The target is restriction endonuclease subunit S from Eubacteriales, possibly a single domain of it.

Target sequence: MFSGEQLEDWCIKPLSFLADFKYGKMATSEIICEKGFPVYSGYRIVGYCNKYMFKEPQLVVLARGVSGTGEVRISPPCCHLTNLSIAVLLYDRTYINYLLYYLENDNLISLDSGSAQSQITINDLSMHKVMLPPYSKVVEFDNIAKQLRSIIDENNKEIEVLEELKKVLLTTISSR

Starting binder: GGDDDDDEDEEEYKRKKKTAEKAFMSLFESLAEEFAAEAEKNGVSEEEVDEILEELGKKFDKAKKRAFS

Structure prediction before any mutation:
């Protein structure tokens, strides 16, 4: 059982130390709809459906494709993940932001098992070794990522409010 | 022998530690790019974007020093 809270030093561990893994699935015609939950390919939303595989955002590795194998993303919430990608189902979600950026700077394409068809398998991904900081630094990384996201979201909201206020002020000035 | 194994382990450790350090830099860069792109869609001036990113950069620098010092 994983217990990352007890990691006191930097260490190298396989990804299986942190997560279970699941391939995405082709979205069938019976679940596809015009509005609903996102169908996520691993790099963009490609449609919508009436069922999701994962309620929470997941760390996702693009496992198949002509150009993009090895890329890492965080899925939207409530998504159906397509068969192009592998979901990395972290036992402790505190690692999600650290691993996103760690793996982006890693050479995951080296796990590609075929030159004619780019493909990363769960077997290879699960055994891939990563550097893990002491747990306190993982917590700090996650806190920083959340703080930055929160500031960005708040500023985007403020911008929308200020644009509406500007419209009202311009109308008021013109009526005078 | 064992000497070769030790050298490979040390090289692997250094490489992976450097990757970990890069992860921290990528966090700020990626979020800054996302914010700038969203701000452009909403017609925000470059000056306002720069002010917000400068503030975020200060918070990031403090956090980086704490995490890696």
């Amino acid at each position: 059982m994983f217990s990352g809270e007890q990691l006191e030093d930097w260490c190298i561990k396989p990804l299986s130390f942190l997560a279970d893994f699941k391939y995405g699935k082709m979205a069938t015609s019976e679940i596809i709809c015009e509005k609903g939950f996102p169908v996520y390919s691993g790099y963009r939303i490609v449609g919508y459906c009436n069922k999701y595989m994962f309620k929470e955002p997941q760390l996702v590795v693009l496992a198949r494709g002509v150009s993009g194998t090895g890329e890492v993303r965080i899925s939207p919430p409530c998504c159906h993940l397509t068969n192009l990608s592998i979901a990395v189902l972290l036992y402790d979600r505190t690692y999600i932001n650290y691993l996103l950026y760690y793996l982006e700077n890693d050479n995951l394409i080296s796990l590609d098992s075929g030159s004619a068809q780019s493909q990363i398998t769960i077997n290879d991904l699960s055994m891939h070794k990563v550097m893990l900081p002491p747990y306190s630094k993982v917590v700090e990384f996650d806190n920083i990522a959340k703080q930055l996201r929160s500031i960005i979201d708040e500023n985007n909201k403020e911008i929308e409010v200020l644009e509406e206020l500007k419209k009202v002020l311009l109308t008021t000035i013109s009526s005078r | 022998g064992g000497d070769d194994d030790d050298d490979e382990d040390e090289e692997e450790y250094k490489r992976k530690k450097k990757t970990a350090e890069k992860a921290f830099m990528s966090l700020f860069e990626s979020l800054a790019e996302e914010f700038a792109a969203e701000a452009e869609k909403n017609g925000v001036s470059e000056e306002e974007v720069d002010e917000i990113l400068e503030e975020l950069g200060k918070k990031f620098d403090k956090a980086k020093k704490r995490a890696f010092s």

All structures and outcomes here were computed, not measured, with each effect judged by comparing predicted interfaces.

The first variant made two edits in the binder's first helix: L to M at position 27 and E to T at position 38. L27 had rested against target Y101, F141 and A145, while E38 only grazed target N156. The variant ranked higher and became the parent sequence. M27 kept the leucine's partners and added target I144 and L148, and T38 settled against N156. Flexible methionine may have filled this hydrophobic patch better, though the edits were not tested separately.

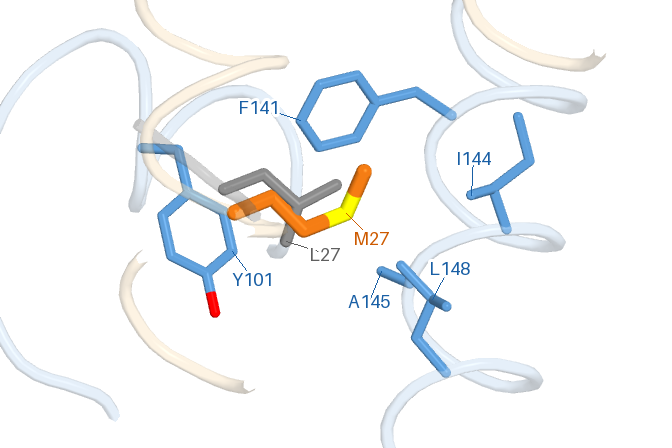
L to M at position 27 near target Y101, F141, I144, A145 and L148, with the old side chain gray, the new one orange and target residues blue. Throughout, dashed lines are the polar contacts of just the one model drawn; only those that persist from model to model count as bonds in the text.

Next came K to M at position 16 with T to Y at position 19. K16 had lain against target I12, K129 and M131, hydrogen bonding to the K129 backbone, and T19 had touched target Y102 and N105. The pair ranked lower and was dropped. No reliable binding pose emerged, so contacts could not show which edit was responsible.

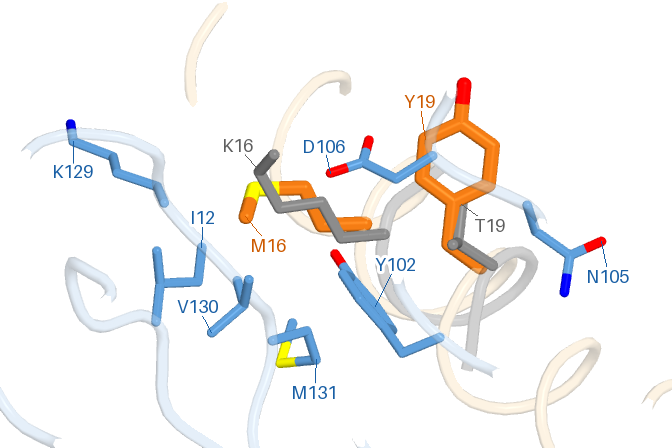
K to M at position 16 and T to Y at position 19, with target residues including I12, Y102, N105 and K129.

Another variant combined A to P at position 23 with T to L at position 38. A23 had sat against target Y101, Y102 and F141, and T38 against target N156. It ranked far lower, with no dependable pose, and the parent sequence stayed. Proline lacks the backbone NH that a helix needs, making it the natural suspect, but the leucine could also have contributed.

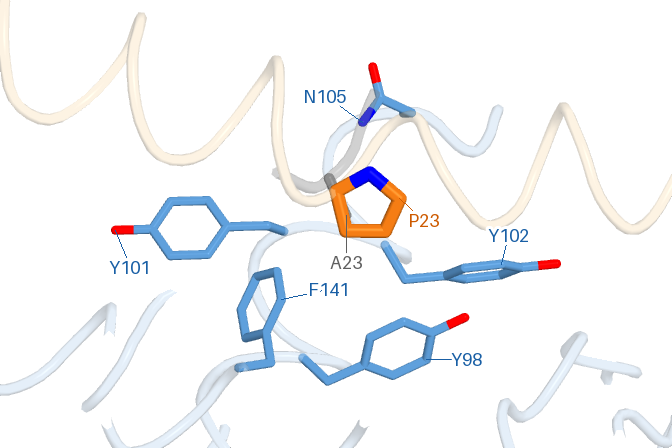
A to P at position 23, with target Y98, Y101, Y102, N105 and F141.

N to Q at position 42 lengthened a side chain that touched target I159 and E163, late in the binder's first helix. This ranked lower and was not kept. Q42 retained I159 but lost E163, so the extra methylene may have put the amide in a less useful place.

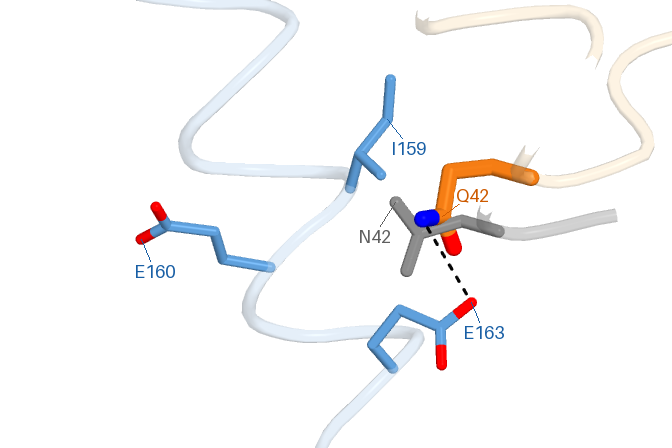
N to Q at position 42, beside target I159, E160 and E163.

K to M at position 16 was then tried alone, at the lysine bordering target strand residues I12, K129 and M131. The ranking was essentially unchanged, and the parent sequence kept its lysine. M16 gave up the backbone hydrogen bond but added contact with target V130, plausibly an even trade. This pointed to the bulky tyrosine at binder position 19 as the likelier problem in the earlier pair.

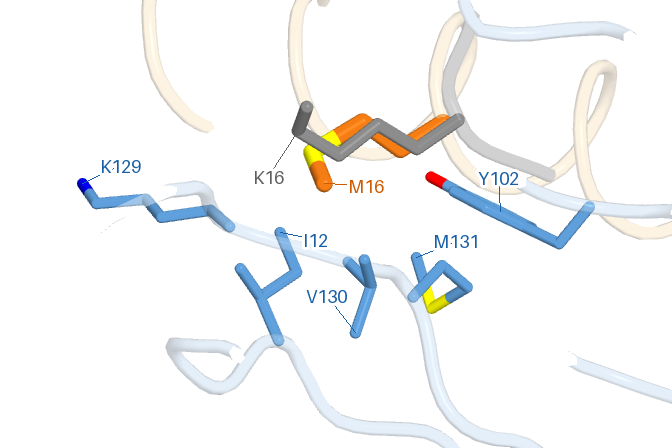
K to M at position 16, with target I12, Y102, K129, V130 and M131.

F to L at position 24 replaced a ring that lay against target F141 and I144. The variant ranked higher and took over as the parent sequence. L24 touched only F141, while binder L56 gained contact with target L148. A smaller hydrophobic side chain may have let the surrounding helices seat more comfortably.

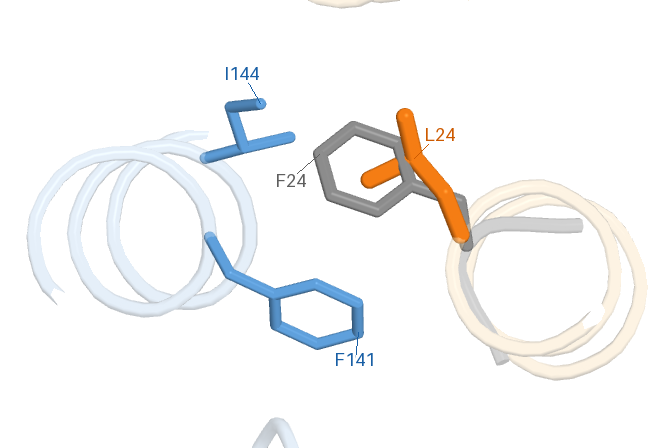
F to L at position 24, next to target F141 and I144.

E to W at position 12 put a large aromatic where the glutamate had just brushed target K129. It ranked far lower and was discarded. W12 did contact target I12 and K129, but the whole binder shifted. Binder K16 left K129 for a salt bridge with target D106, and binder A23 and M27 lost target F141 and I144, respectively. The added bulk at the edge seems to have disturbed the central fit.

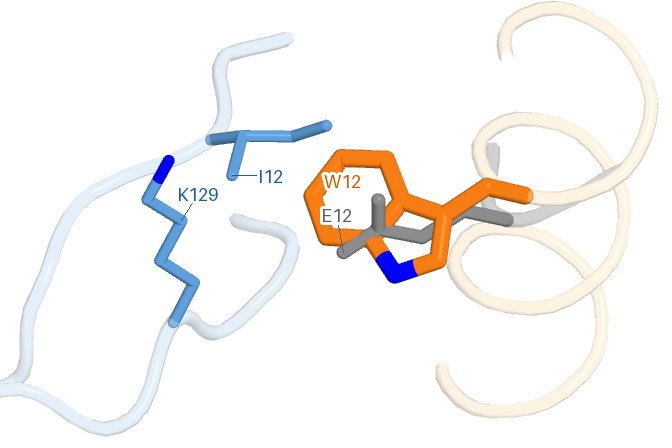
E to W at position 12, near target I12 and K129.

K to M at position 16 was tested again, now alongside binder L24, with the lysine still touching target I12, K129 and M131 and bonding to the K129 backbone. It ranked about level, leaving the parent sequence as it was. Methionine again exchanged the hydrogen bond for contact with target V130, suggesting that a long nonpolar stem served as well here as a charged tip.

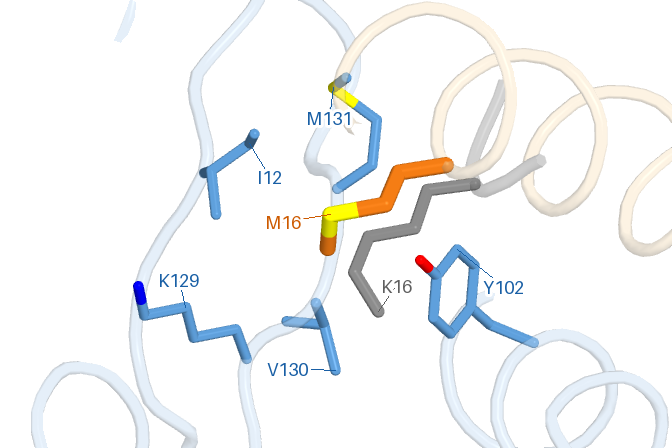
K to M at position 16, among target I12, Y102, K129, V130 and M131.

In the binder's second helix, L to T at position 56 altered a residue nestled against target L148 and I151. This variant ranked far lower and was set aside. T56 made only glancing contact with those residues and target N155. Short, polar and less suited to helices, threonine probably left this hydrophobic surface poorly covered.

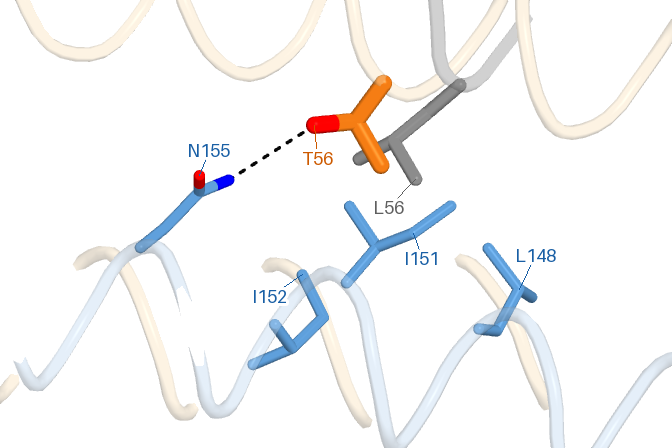
L to T at position 56, with target L148, I151, I152 and N155.

L to V at position 31 was paired with F to E at position 68. L31 had leaned on target L148 and I152, whereas F68 had only skimmed target K137. Together they ranked lower, and neither was retained. V31 kept the same partners, and E68 found no stable contact. Valine's shorter reach or the loss of the ring could have been responsible.

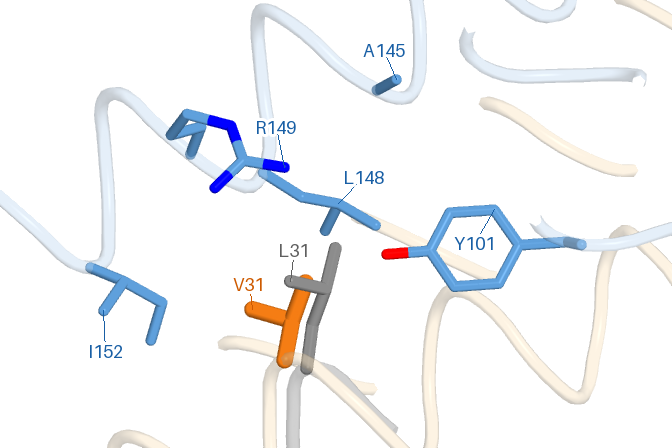
L to V at position 31, with target Y101, A145, L148, R149 and I152.

The next variant joined K to M at position 16 with F to A at position 35. K16 still had its contacts with target I12, K129 and M131, and F35 covered target I152, N155 and I159. The combination ranked higher, and both edits entered the parent sequence. M16 added target V130 as before, A35 touched only I152, and binder A23 and E55 gained target Y98 and I151, respectively. Since the methionine alone had been neutral on the same parent sequence, alanine probably drove the gain, perhaps by letting the helices approach more closely.

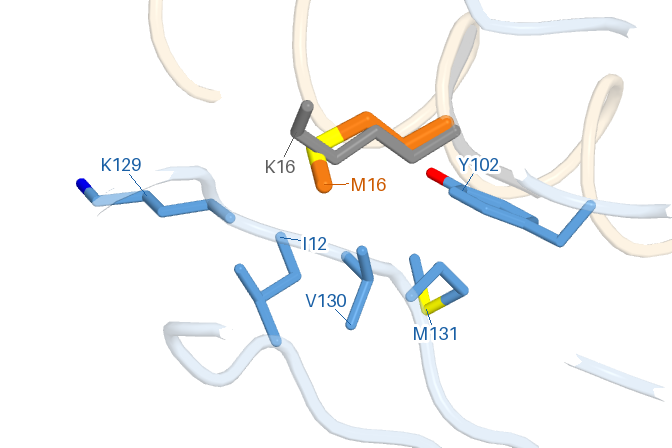
K to M at position 16, shown against target I12, Y102, K129, V130 and M131.

Y to D at position 13 swapped out a ring resting on target I12 and M131. The result ranked far lower and was not carried forward. No trustworthy pose was predicted, but a short, charged aspartate would be expected to cover those nonpolar residues poorly.

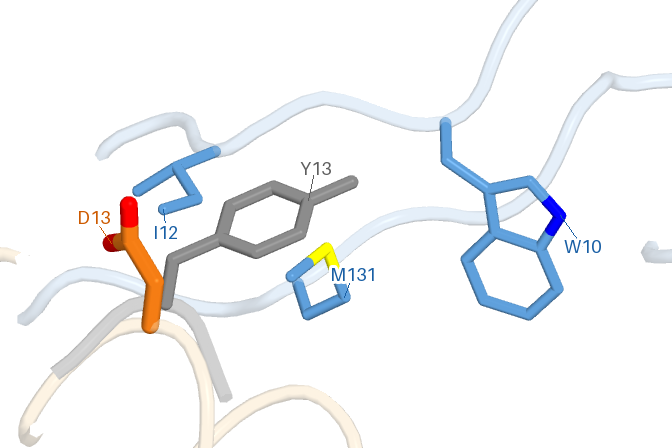
Y to D at position 13, with target W10, I12 and M131.

A to M at position 39 extended a side chain that had scarcely reached target I159. This ranked far higher and became the parent sequence. The binder shifted, with M39 lying against target I151. Binder L24 gained target Y98, and binder M27 gained target N97 while ceding target I144 to binder F28. Some of these changes had also accompanied the tryptophan at position 12, so the new hydrophobic contact with I151 was the likelier benefit.

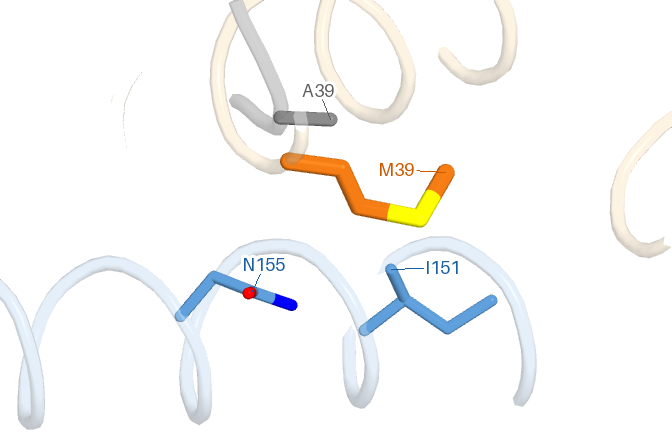
A to M at position 39, with the old binder laid onto the new pose and target I151 and N155 drawn.

M to T at position 27 shortened the residue spanning target N97, Y101, F141 and A145. The variant ranked far lower, so methionine stayed. T27 held only Y101 and A145. Together with the earlier move from leucine, this suggested that the site favored a long hydrophobic side chain.

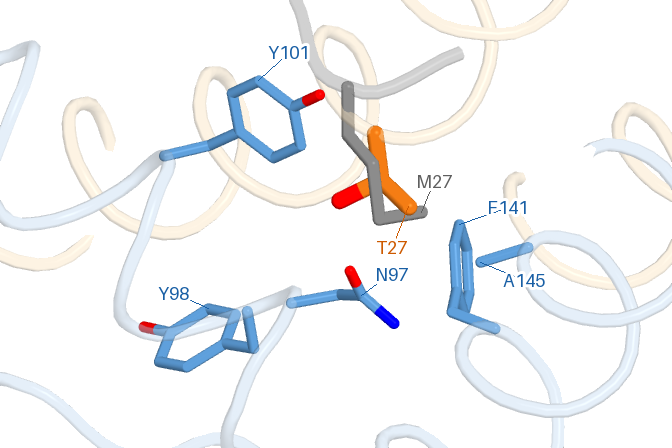
M to T at position 27, with target N97, Y98, Y101, F141 and A145.

A to L at position 35 enlarged a residue that touched only target I152. It ranked far lower and was rejected. L35 added target N155, but binder L24, M27 and F28 lost the contacts they had gained when M39 arrived. Like the original phenylalanine, leucine was probably too bulky for the closest fit.

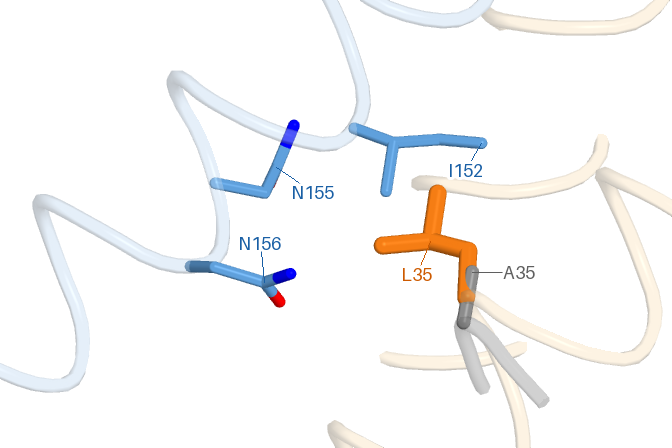
A to L at position 35, with the old binder laid onto the new pose and target I152, N155 and N156 drawn.

The best design overall carried M16, L24, M27, A35, T38 and M39. It ranked far higher than the start, with a confidently predicted interface.

Final binder: GGDDDDDEDEEEYKRMKKTAEKALMSMFESLAEEAAATMEKNGVSEEEVDEILEELGKKFDKAKKRAFS

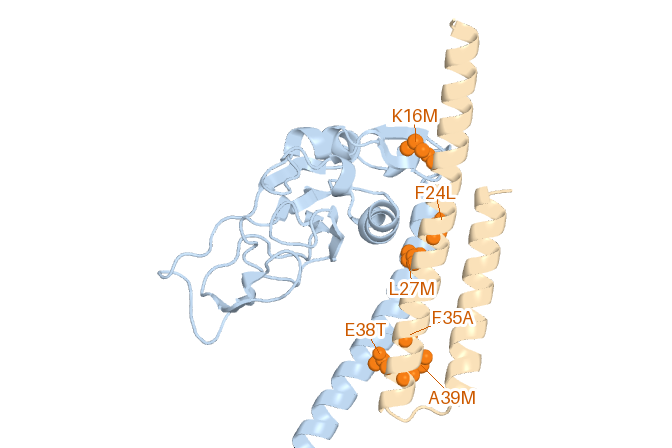
The final complex, with the target pale blue, the binder pale orange and the side chains that differ from the start as orange spheres.

For this target, the predictions favored hydrophobic coverage with carefully matched side-chain sizes. The strongest preferences in the binder were a long methionine at 27 against target Y101, F141 and A145, another at 39 against target I151, leucine at 56 against target L148, and tyrosine at 13 against target M131. Smaller residues were preferred at binder positions 24, with leucine facing target Y98 and F141, and 35, with alanine facing target I152. Binder position 16 accepted lysine or methionine, and 42 favored asparagine over glutamine. Salt bridges from binder E34 and R66 to target R149 and E140 were also modelled, though their value went untested.

The predictions argued against short polar or charged residues at binder positions 13, 27 and 56, and against bulk at 12, 35 and probably 19. Proline at 23, within the main contact helix, was also suspect, although it was never tried alone.